The binder, a nanobody, covered a mostly helical surface of the Vibrio cell envelope integrity protein TolA, where exposed leucines and aromatic rings lay among charged and polar side chains.

Target sequence: MLRWMLAISILCTWVVHANEPMAEQQKEQKQAIERTLSPMELTFEAQRWGAIYTQLISQNLPDQSEYKGEVCRVNIRLHPSGSVRRVANLPPPPNKKSTNQELLCNDVFLTVYRLKRFPMPKQANLKEKLQNINLTVTP

Starting nanobody: QWQLVESGGGLVQAGGSLRLSCTASGFTLSDYITGWYRQTAGNEREWVAFIFSGDITNYADSVKGRFTISRDNAKNTVYLQMNSLKPEDTAVYYCAARLFGRTDQSWGQGTPVTVSS

The two are predicted to dock like this:
Amino acid sequence: MLRWMLAISILCTWVVHANEPMAEQQKEQKQAIERTLSPMELTFEAQRWGAIYTQLISQNLPDQSEYKGEVCRVNIRLHPSGSVRRVANLPPPPNKKSTNQELLCNDVFLTVYRLKRFPMPKQANLKEKLQNINLTVTP
Amino acid sequence: QWQLVESGGGLVQAGGSLRLSCTASGFTLSDYITGWYRQTAGNEREWVAFIFSGDITNYADSVKGRFTISRDNAKNTVYLQMNSLKPEDTAVYYCAARLFGRTDQSWGQGTPVTVSS
């Protein structure tokens, strides 16, 4: 009776060991999918996603011919889901303040709120960086 | 005839409050981006605030936390509540309306505000 209990324990040990390697593989696969970007990768990807966001805003502005040569700087705060939390217009470059620049910035502000949600990447540190991003919008 | 009429300007001591009104006739303000601007002698008009869709508002940094823009659709009127007024808020205040993405604005005649120290 005691030797049979030891044999059952050995078989249970094998099952437990087999399950442990599988759980570790699943954790490693999940970590590989959610890989944190290096500092250089983060900088490059943040610039690329910034361009995606400015294009999305520009595509949703009306006819932009009246704003030719104008520049709007904007800070966007997003939730982790990509929903808009806050928008703030930033000061224009020196000597670039004008009536049309202010009107462009008001349209950009409205466009961001009307979009309501921006796309978000899967990588956690890039997602965190994009939650507070400065954009330069040119029509 | 499209018309914007501002009212509520006057003389007030620093730290005081004023409420400006802008009433439209001939068109429905709620269809427009409605804003307040101000102008001092020898300077260009400076944007102060706007309202669109009844709940989307924005403010110039110089007035954030002190000024509040609001709208009453039944009265076709936009308000600017100005609190904690400073001498540098002294200006002629103008109401303006425009369509989204347009630069041509309809302007009121202006209402002068003087803030004494």
């Amino acid at each position: 009776m005691l030797r049979w209990m030891l044999a059952i324990s050995i078989l249970c040990t094998w099952v437990v060991h087999a399950n442990e390697p599988m759980a570790e593989q699943q954790k490693e696969q999940k970590q590989a999918i959610e890989r944190t970007l290096s500092p250089m990768e983060l900088t490059f990807e943040a610039q690329r996603w910034g361009a995606i966001y400015t294009q999305l805003i520009s595509q949703n502005l009306p006819d932009q011919s009246e704003y030719k040569g104008e520049v709007c700087r904007v800070n966007i705060r997003l939730h982790p889901s990509g929903s808009v939390r806050r928008v703030a217009n930033l000061p224009p470059p020196p000597n670039k303040k004008s009536t049309n620049q202010e009107l462009l910035c008001n349209d950009v502000f409205l466009t961001v709120y009307r979009l309501k949600r921006f796309p978000m990447p899967k990588q956690a540190n890039l997602k965190e960086k994009l939650q507070n991003i400065n954009l330069t919008v040119t029509p | 005839q499209w018309q914007l009429v501002e009212s509520g300007g006057g003389l007030v001591q620093a730290g005081g409050s004023l409420r400006l009104s802008c009433t439209a006739s001939g068109f429905t303000l709620s269809d427009y981006i409605t804003g307040w601007y101000r102008q001092t002698a020898g300077n260009e008009r400076e944007w102060v605030a706007f309202i669109f869709s009844g709940d989307i508002t924005n403010y110039a940094d110089s007035v954030k936390g002190r000024f509040t823009i609001s709208r009453d659709n039944a009265k076709n009127t936009v308000y600017l509540q100005m609190n904690s007024l400073k001498p540098e808020d002294t200006a002629v205040y103008y109401c303006a309306a425009r369509l989204f993405g347009r630069t041509d604005q309809s302007w009121g005649q202006g209402t002068p505000v003087t803030v004494s120290s």

All structures and binding outcomes were computed, and none came from measurement. Residues are numbered sequentially along each chain, not by an antibody scheme.

## Candidate 1: R98L

In the binder's CDR3, Arg98 formed a salt bridge with target Asp107, lay against target Leu103 and hydrogen-bonded to its backbone. Predicted binding after R98L was far worse than that of the starting design. No reliable pose emerged, probably because leucine could supply neither the charge nor the hydrogen bond.

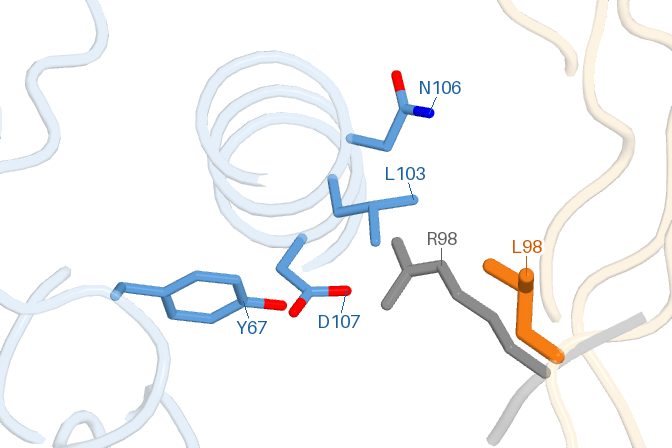
R98L overlaid on the earlier pose near target Leu103 and Asp107, with the old side chain gray, the new one orange and target residues blue. Only one of the repeated predictions is pictured each time, with dashes for its possible hydrogen bonds; only those that persist from model to model count as bonds in the text.

## Candidate 2: F100L

Phe100 in CDR3 rested on target Pro62, Asp107 and Leu110. The F100L variant's modelled interaction kept about the strength of the starting design. Leucine reached the same residues, suggesting that an aromatic ring was dispensable. The mutation was not retained.

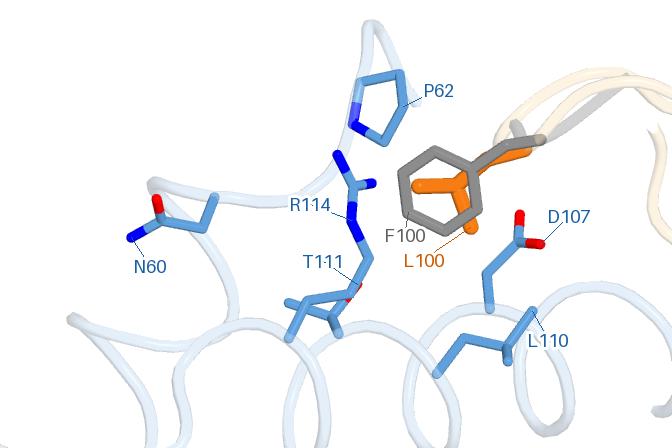
F100L beside target Pro62, Asp107 and Leu110.

## Candidate 3: F50T/N58W/R98I

In CDR2, Phe50 covered target Asn106, Phe109 and Leu110, while Asn58 hydrogen-bonded to target Asn89 and touched Phe109. Replacing both, together with the salt-bridging Arg98, gave a far weaker predicted binder. It could not be placed with confidence. Losing Arg98 may have sufficed, leaving the CDR2 effects unknown.

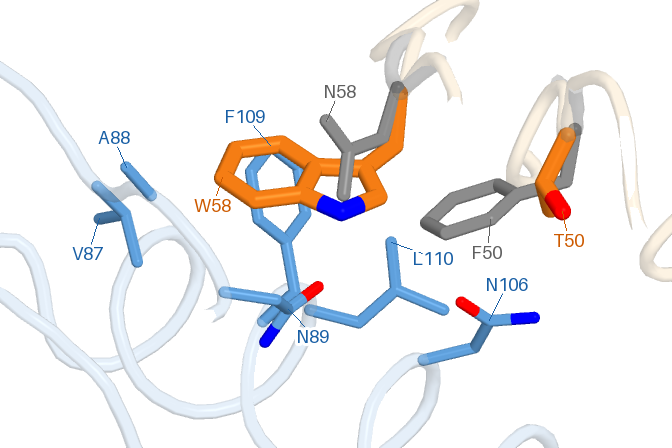
F50T and N58W overlaid on the earlier pose near target Asn89, Asn106 and Phe109.

## Candidate 4: F52V

Phe52 in CDR2 lay against target Leu110. Computed binding after F52V was better than that of the starting design, making this the best design so far. Valine only grazed Leu110, but framework Trp47 gained a backbone hydrogen bond to target Glu102. The smaller side chain may have let the nanobody settle differently.

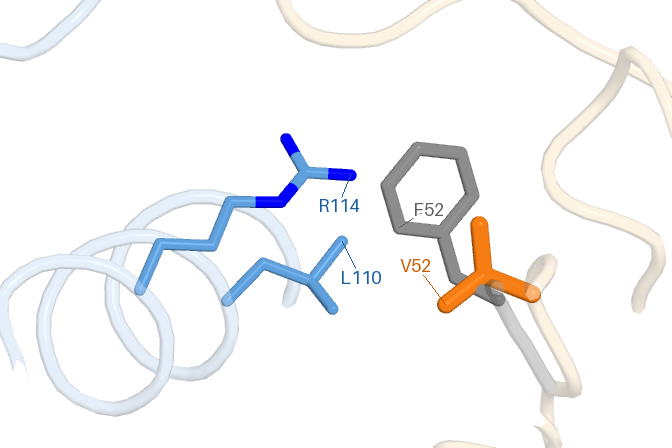
F52V beside target Leu110 and Arg114.

## Candidate 5: L29F/T103V

Leu29 in CDR1 had no steady target contact, whereas Thr103 in CDR3 hydrogen-bonded to target Glu66 and touched Glu66, Tyr67 and Leu103. The variant's predicted interaction roughly matched the best design so far, and neither mutation was kept. Phe29 likewise found no steady partner. Val103 traded the hydrogen bond for contact with target Gln64, and binder Trp47 lost its hold on target Glu102.

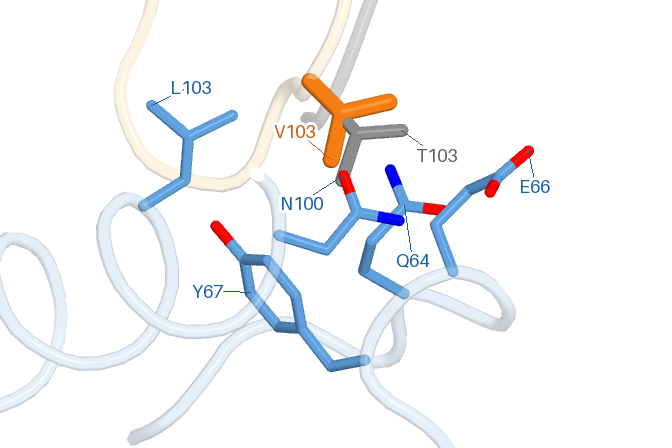
T103V among target Gln64, Glu66, Tyr67 and Leu103.

## Candidate 6: S53E/T103V

Binder Thr103, the partner of target Glu66, was again replaced, now with Ser53, a CDR2 residue without steady target contact. With S53E/T103V, the nanobody was expected to bind much like the best design so far, which stayed unchanged. Glu53 remained unengaged, and Val103 again added target Gln64. Its packing may have offset the missing hydrogen bond.

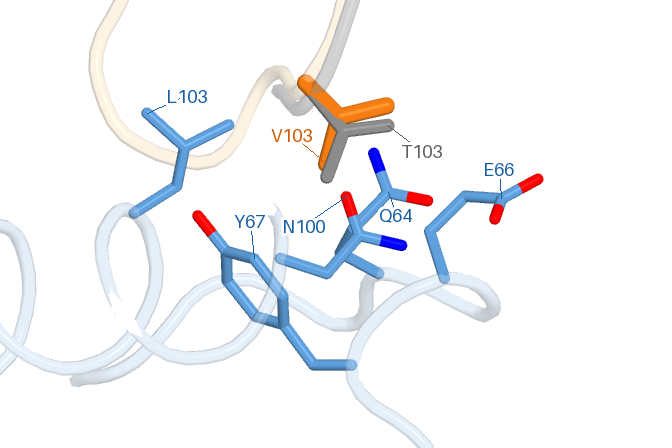
T103V near target Gln64, Glu66 and Tyr67.

## Candidate 7: V52F/T103V/Q105L

Binder Val52 grazed target Leu110, Thr103 bonded to target Glu66, and Gln105 in CDR3 scarcely reached target Leu103. Predicted binding after the three mutations was better than that of the best design so far, and all were carried forward. Phe52 regained its packing against Leu110, Val103 added target Gln64, and Leu105 settled onto target Leu103. Fuller nonpolar coverage of that leucine was a plausible cause, although Q105L was never tested alone.

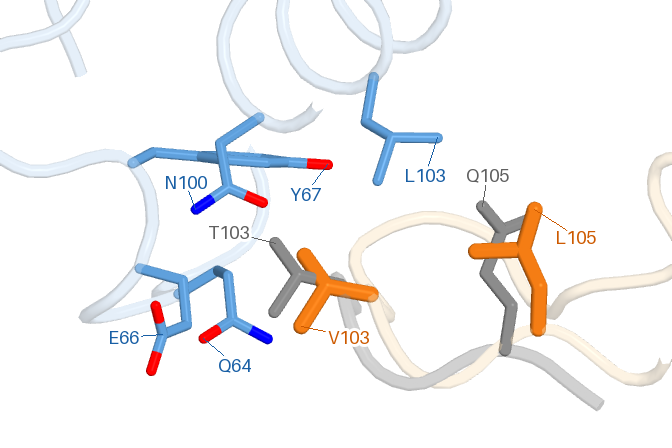
T103V and Q105L beside target Glu66, Tyr67 and Leu103.

## Candidate 8: G101L

Gly101 in CDR3 made backbone hydrogen bonds to target Gln64 and Asp107. The G101L variant's modelled interaction lost much strength against the best design so far. Both bonds survived and leucine touched target Pro62 and Asp107, but binder Phe100 lost Pro62 and binder Val103 lost Gln64. The added bulk probably disturbed the loop's fit.

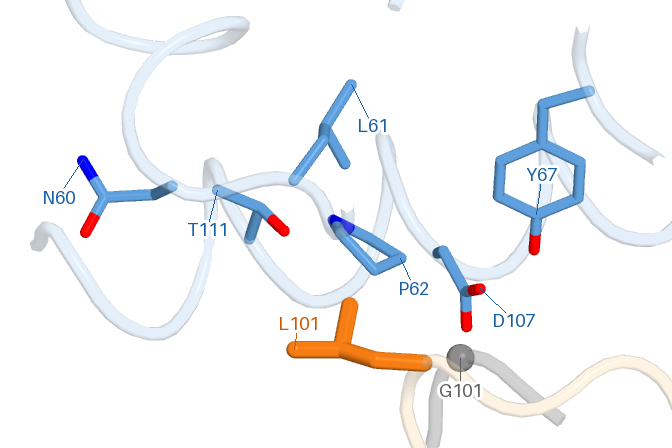
G101L beside target Pro62 and Asp107.

## Candidate 9: N58T/V103R

Binder Asn58 engaged target Asn89 and Phe109, while Val103 sat among target Gln64, Glu66, Tyr67 and Leu103. Swapping in N58T/V103R produced a far weaker predicted binder, with no dependable pose. Threonine may have been too short to reach Asn89, or arginine too large for the valine's site.

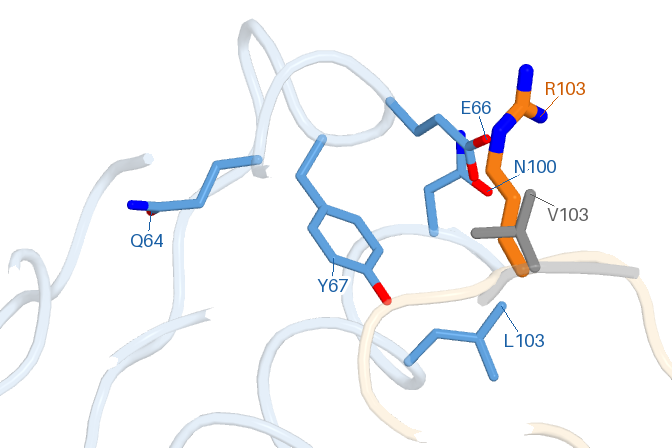
V103R near target Glu66, Tyr67 and Leu103.

## Candidate 10: G101H/V103M

Binder Gly101 bonded to target Gln64 and Asp107, and Val103 occupied the patch around target Tyr67. Computed binding after G101H/V103M was far worse than that of the best design so far. The pose was uncertain. Crowding at position 101 would agree with G101L, though methionine could also have contributed.

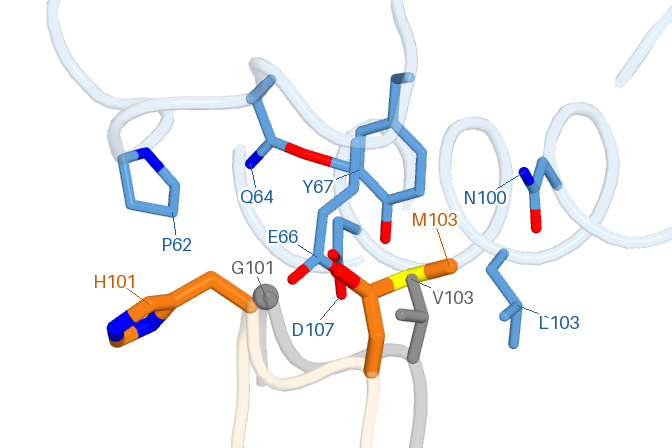
G101H and V103M near target Gln64, Tyr67 and Asp107.

## Candidate 11: I56Y/R98M/F100W

Ile56 in CDR2 touched target Phe109, Leu110 and Tyr113, Arg98 paired with target Asp107, and Phe100 spanned target Pro62, Asp107, Leu110 and Arg114. The variant's predicted interaction was far weaker than that of the best design so far. No trustworthy complex emerged. The missing arginine charge was a likely factor, but the larger rings could not be excluded.

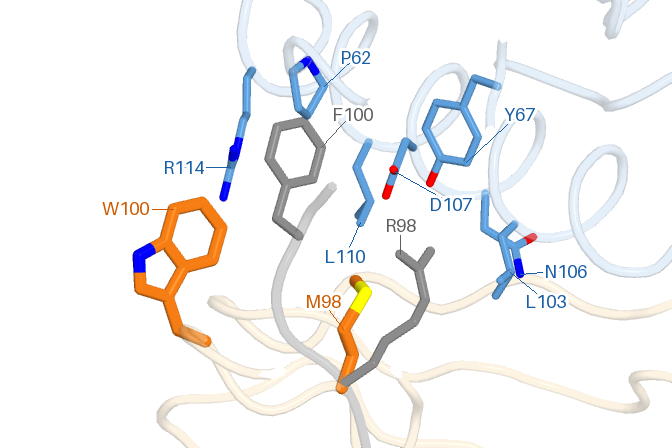
R98M and F100W overlaid on the earlier pose near target Pro62, Asp107 and Leu110.

## Candidate 12: F100P/V103R/L105Q

In CDR3, Phe100 covered target Pro62 and Leu110, while Val103 and Leu105 both touched target Leu103. With all three replaced, the nanobody ended up a far weaker predicted binder and had no reliable placement. Polar side chains probably eroded the hydrophobic contact, and proline may have distorted the loop.

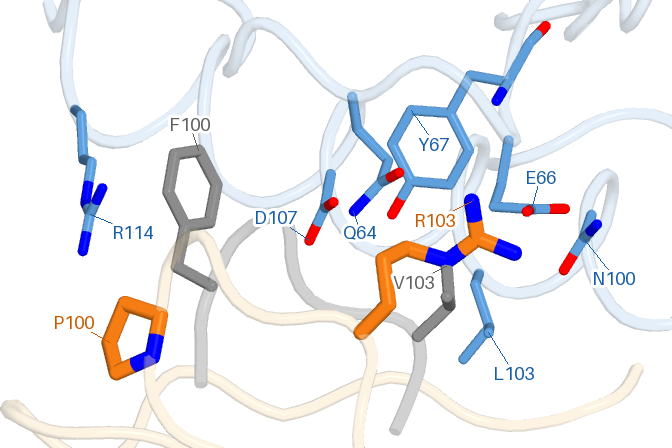
F100P and V103R overlaid on the earlier pose near target Tyr67, Leu103 and Asp107.

## Candidate 13: F52D/L105Y

Binder Phe52 and Leu105 rested on target Leu110 and Leu103, respectively. Modelled binding after F52D/L105Y was worse than that of the best design so far. Both contacts persisted, and Asp52 formed a salt bridge with target Arg114. However, Arg98 lost its hydrogen bond to the target Leu103 backbone and Val103 lost target Gln64, which may have outweighed the new charge pair.

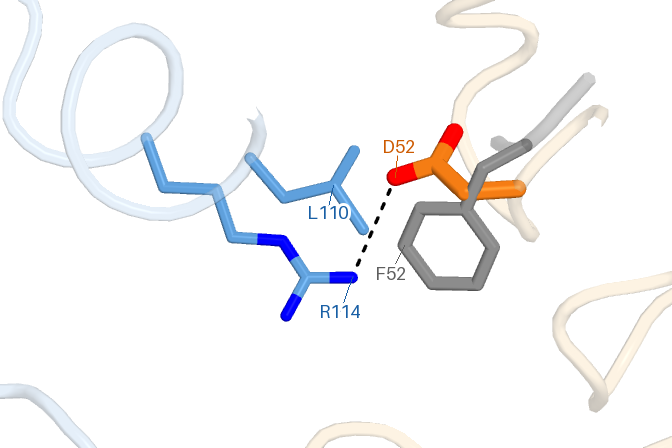
F52D beside target Leu110 and Arg114.

## Candidate 14: F50S/N58M/R98M

Binder Phe50 covered target Asn106, Phe109 and Leu110, while Asn58 and Arg98 bonded to target Asn89 and Asp107, respectively. The variant's computed interaction fell far below the best design so far. Its pose was unresolved, as with every Arg98 replacement, although the CDR2 mutations may have added to the loss.

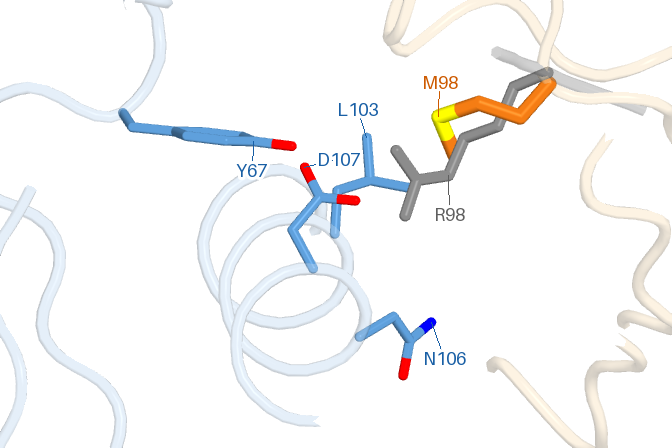
R98M overlaid on the earlier pose near target Leu103 and Asp107.

## Candidate 15: I56L/L99R

Binder Ile56 lay on target Phe109, Leu110 and Tyr113, while Leu99 in CDR3 had no steady target contact. Swapping in I56L/L99R gave a far stronger predicted binder, and both mutations were kept.

Leu56 retained the same partners and Arg99 found none, but other binder residues shifted their contacts. Phe52 gained target Asn106 and Phe109, Phe50 exchanged target Phe109 and Leu110 for Leu103, and Ile33 left target Leu110. Leucine's different branching may have reseated CDR2, or Arg99 may have acted indirectly; the contacts did not distinguish these explanations.

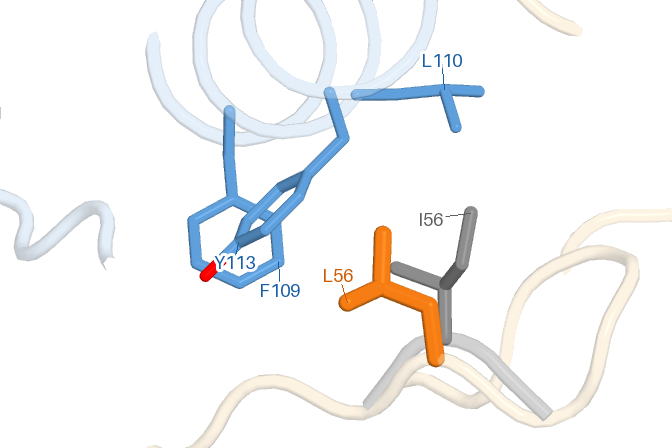
I56L against target Phe109, Leu110 and Tyr113.

## Candidate 16: L56I/N58T

Binder Leu56 touched target Phe109, Leu110 and Tyr113, and Asn58 now hydrogen-bonded to both target Asn89 and Asn106. Predicted binding after L56I/N58T was far worse than that of the best design so far. Ile56 missed Leu110, Thr58 made neither hydrogen bond, and Phe50 lost target Leu103. Poorer packing, lost bonds or both could account for the decline.

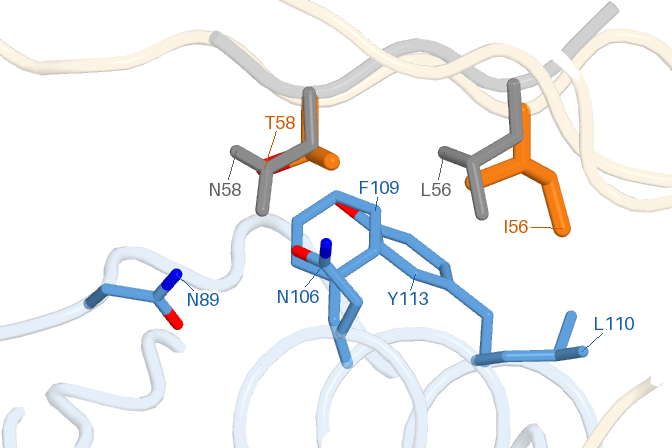
L56I and N58T near target Asn89, Asn106, Phe109 and Leu110.

## Candidate 17: V103L

Binder Val103 contacted target Gln64, Glu66, Tyr67 and Leu103. The V103L variant's modelled interaction kept about the strength of the best design so far, and valine was retained. Leucine held target Tyr67 and Leu103 while exchanging the other partners for Lys68 and Asn100. Some hydrogen bonds elsewhere disappeared, including that from binder Asn58 to target Asn89, so gains and losses may have balanced.

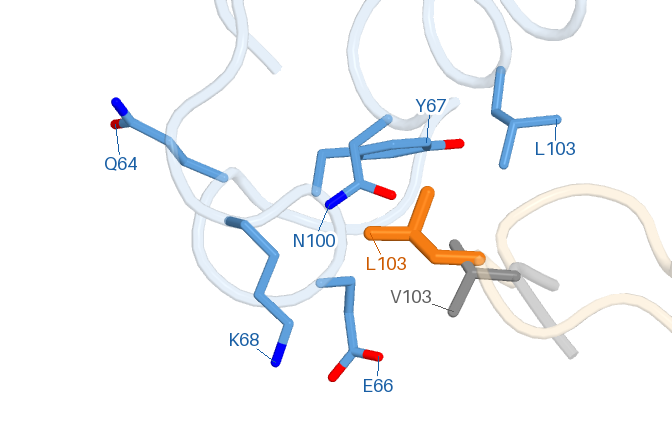
V103L among target Tyr67, Lys68, Asn100 and Leu103.

## Final design and target preferences

Candidate 15 was the best overall, with far better predicted binding than the start and a confidently modelled interface. It carried I56L/L99R/T103V/Q105L.

Final sequence: QWQLVESGGGLVQAGGSLRLSCTASGFTLSDYITGWYRQTAGNEREWVAFIFSGDLTNYADSVKGRFTISRDNAKNTVYLQMNSLKPEDTAVYYCAARRFGRVDLSWGQGTPVTVSS

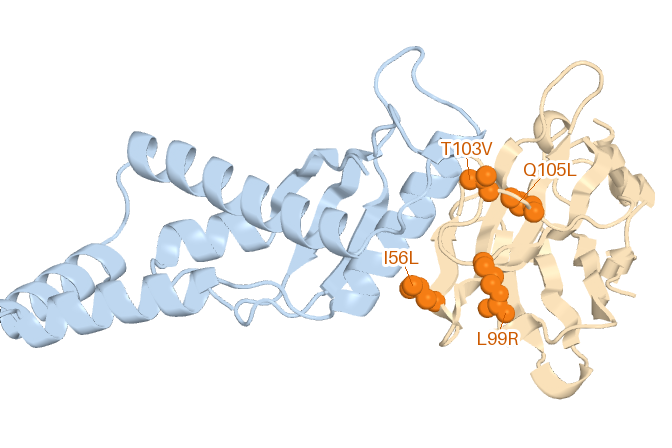
The final complex, with TolA pale blue, the nanobody pale orange and side chains that differ from the start as orange spheres.

The predictions favored hydrophobic coverage of target Leu103, Phe109, Leu110 and Tyr113, secured by polar anchors. In CDR2, Phe50, Phe52 and Leu56 supplied the packing, although valine also served at position 52 in an earlier design. Asn58 bonded to target Asn89 and Asn106, and framework Trp47 lay against the latter.

In CDR3, the predictions favored arginine at 98 opposite target Asp107, phenylalanine or leucine at 100, glycine at 101, valine or leucine at 103, and leucine at 105. Arg99 accompanied the largest gain, but its own role remained unknown.

They disfavored replacing Arg98 with a nonpolar residue or adding bulk at Gly101. Combinations that replaced Asn58, shrank Phe50, or placed arginine at 103 or aspartate at 52 of the binder also fared poorly, though those mutations were never isolated.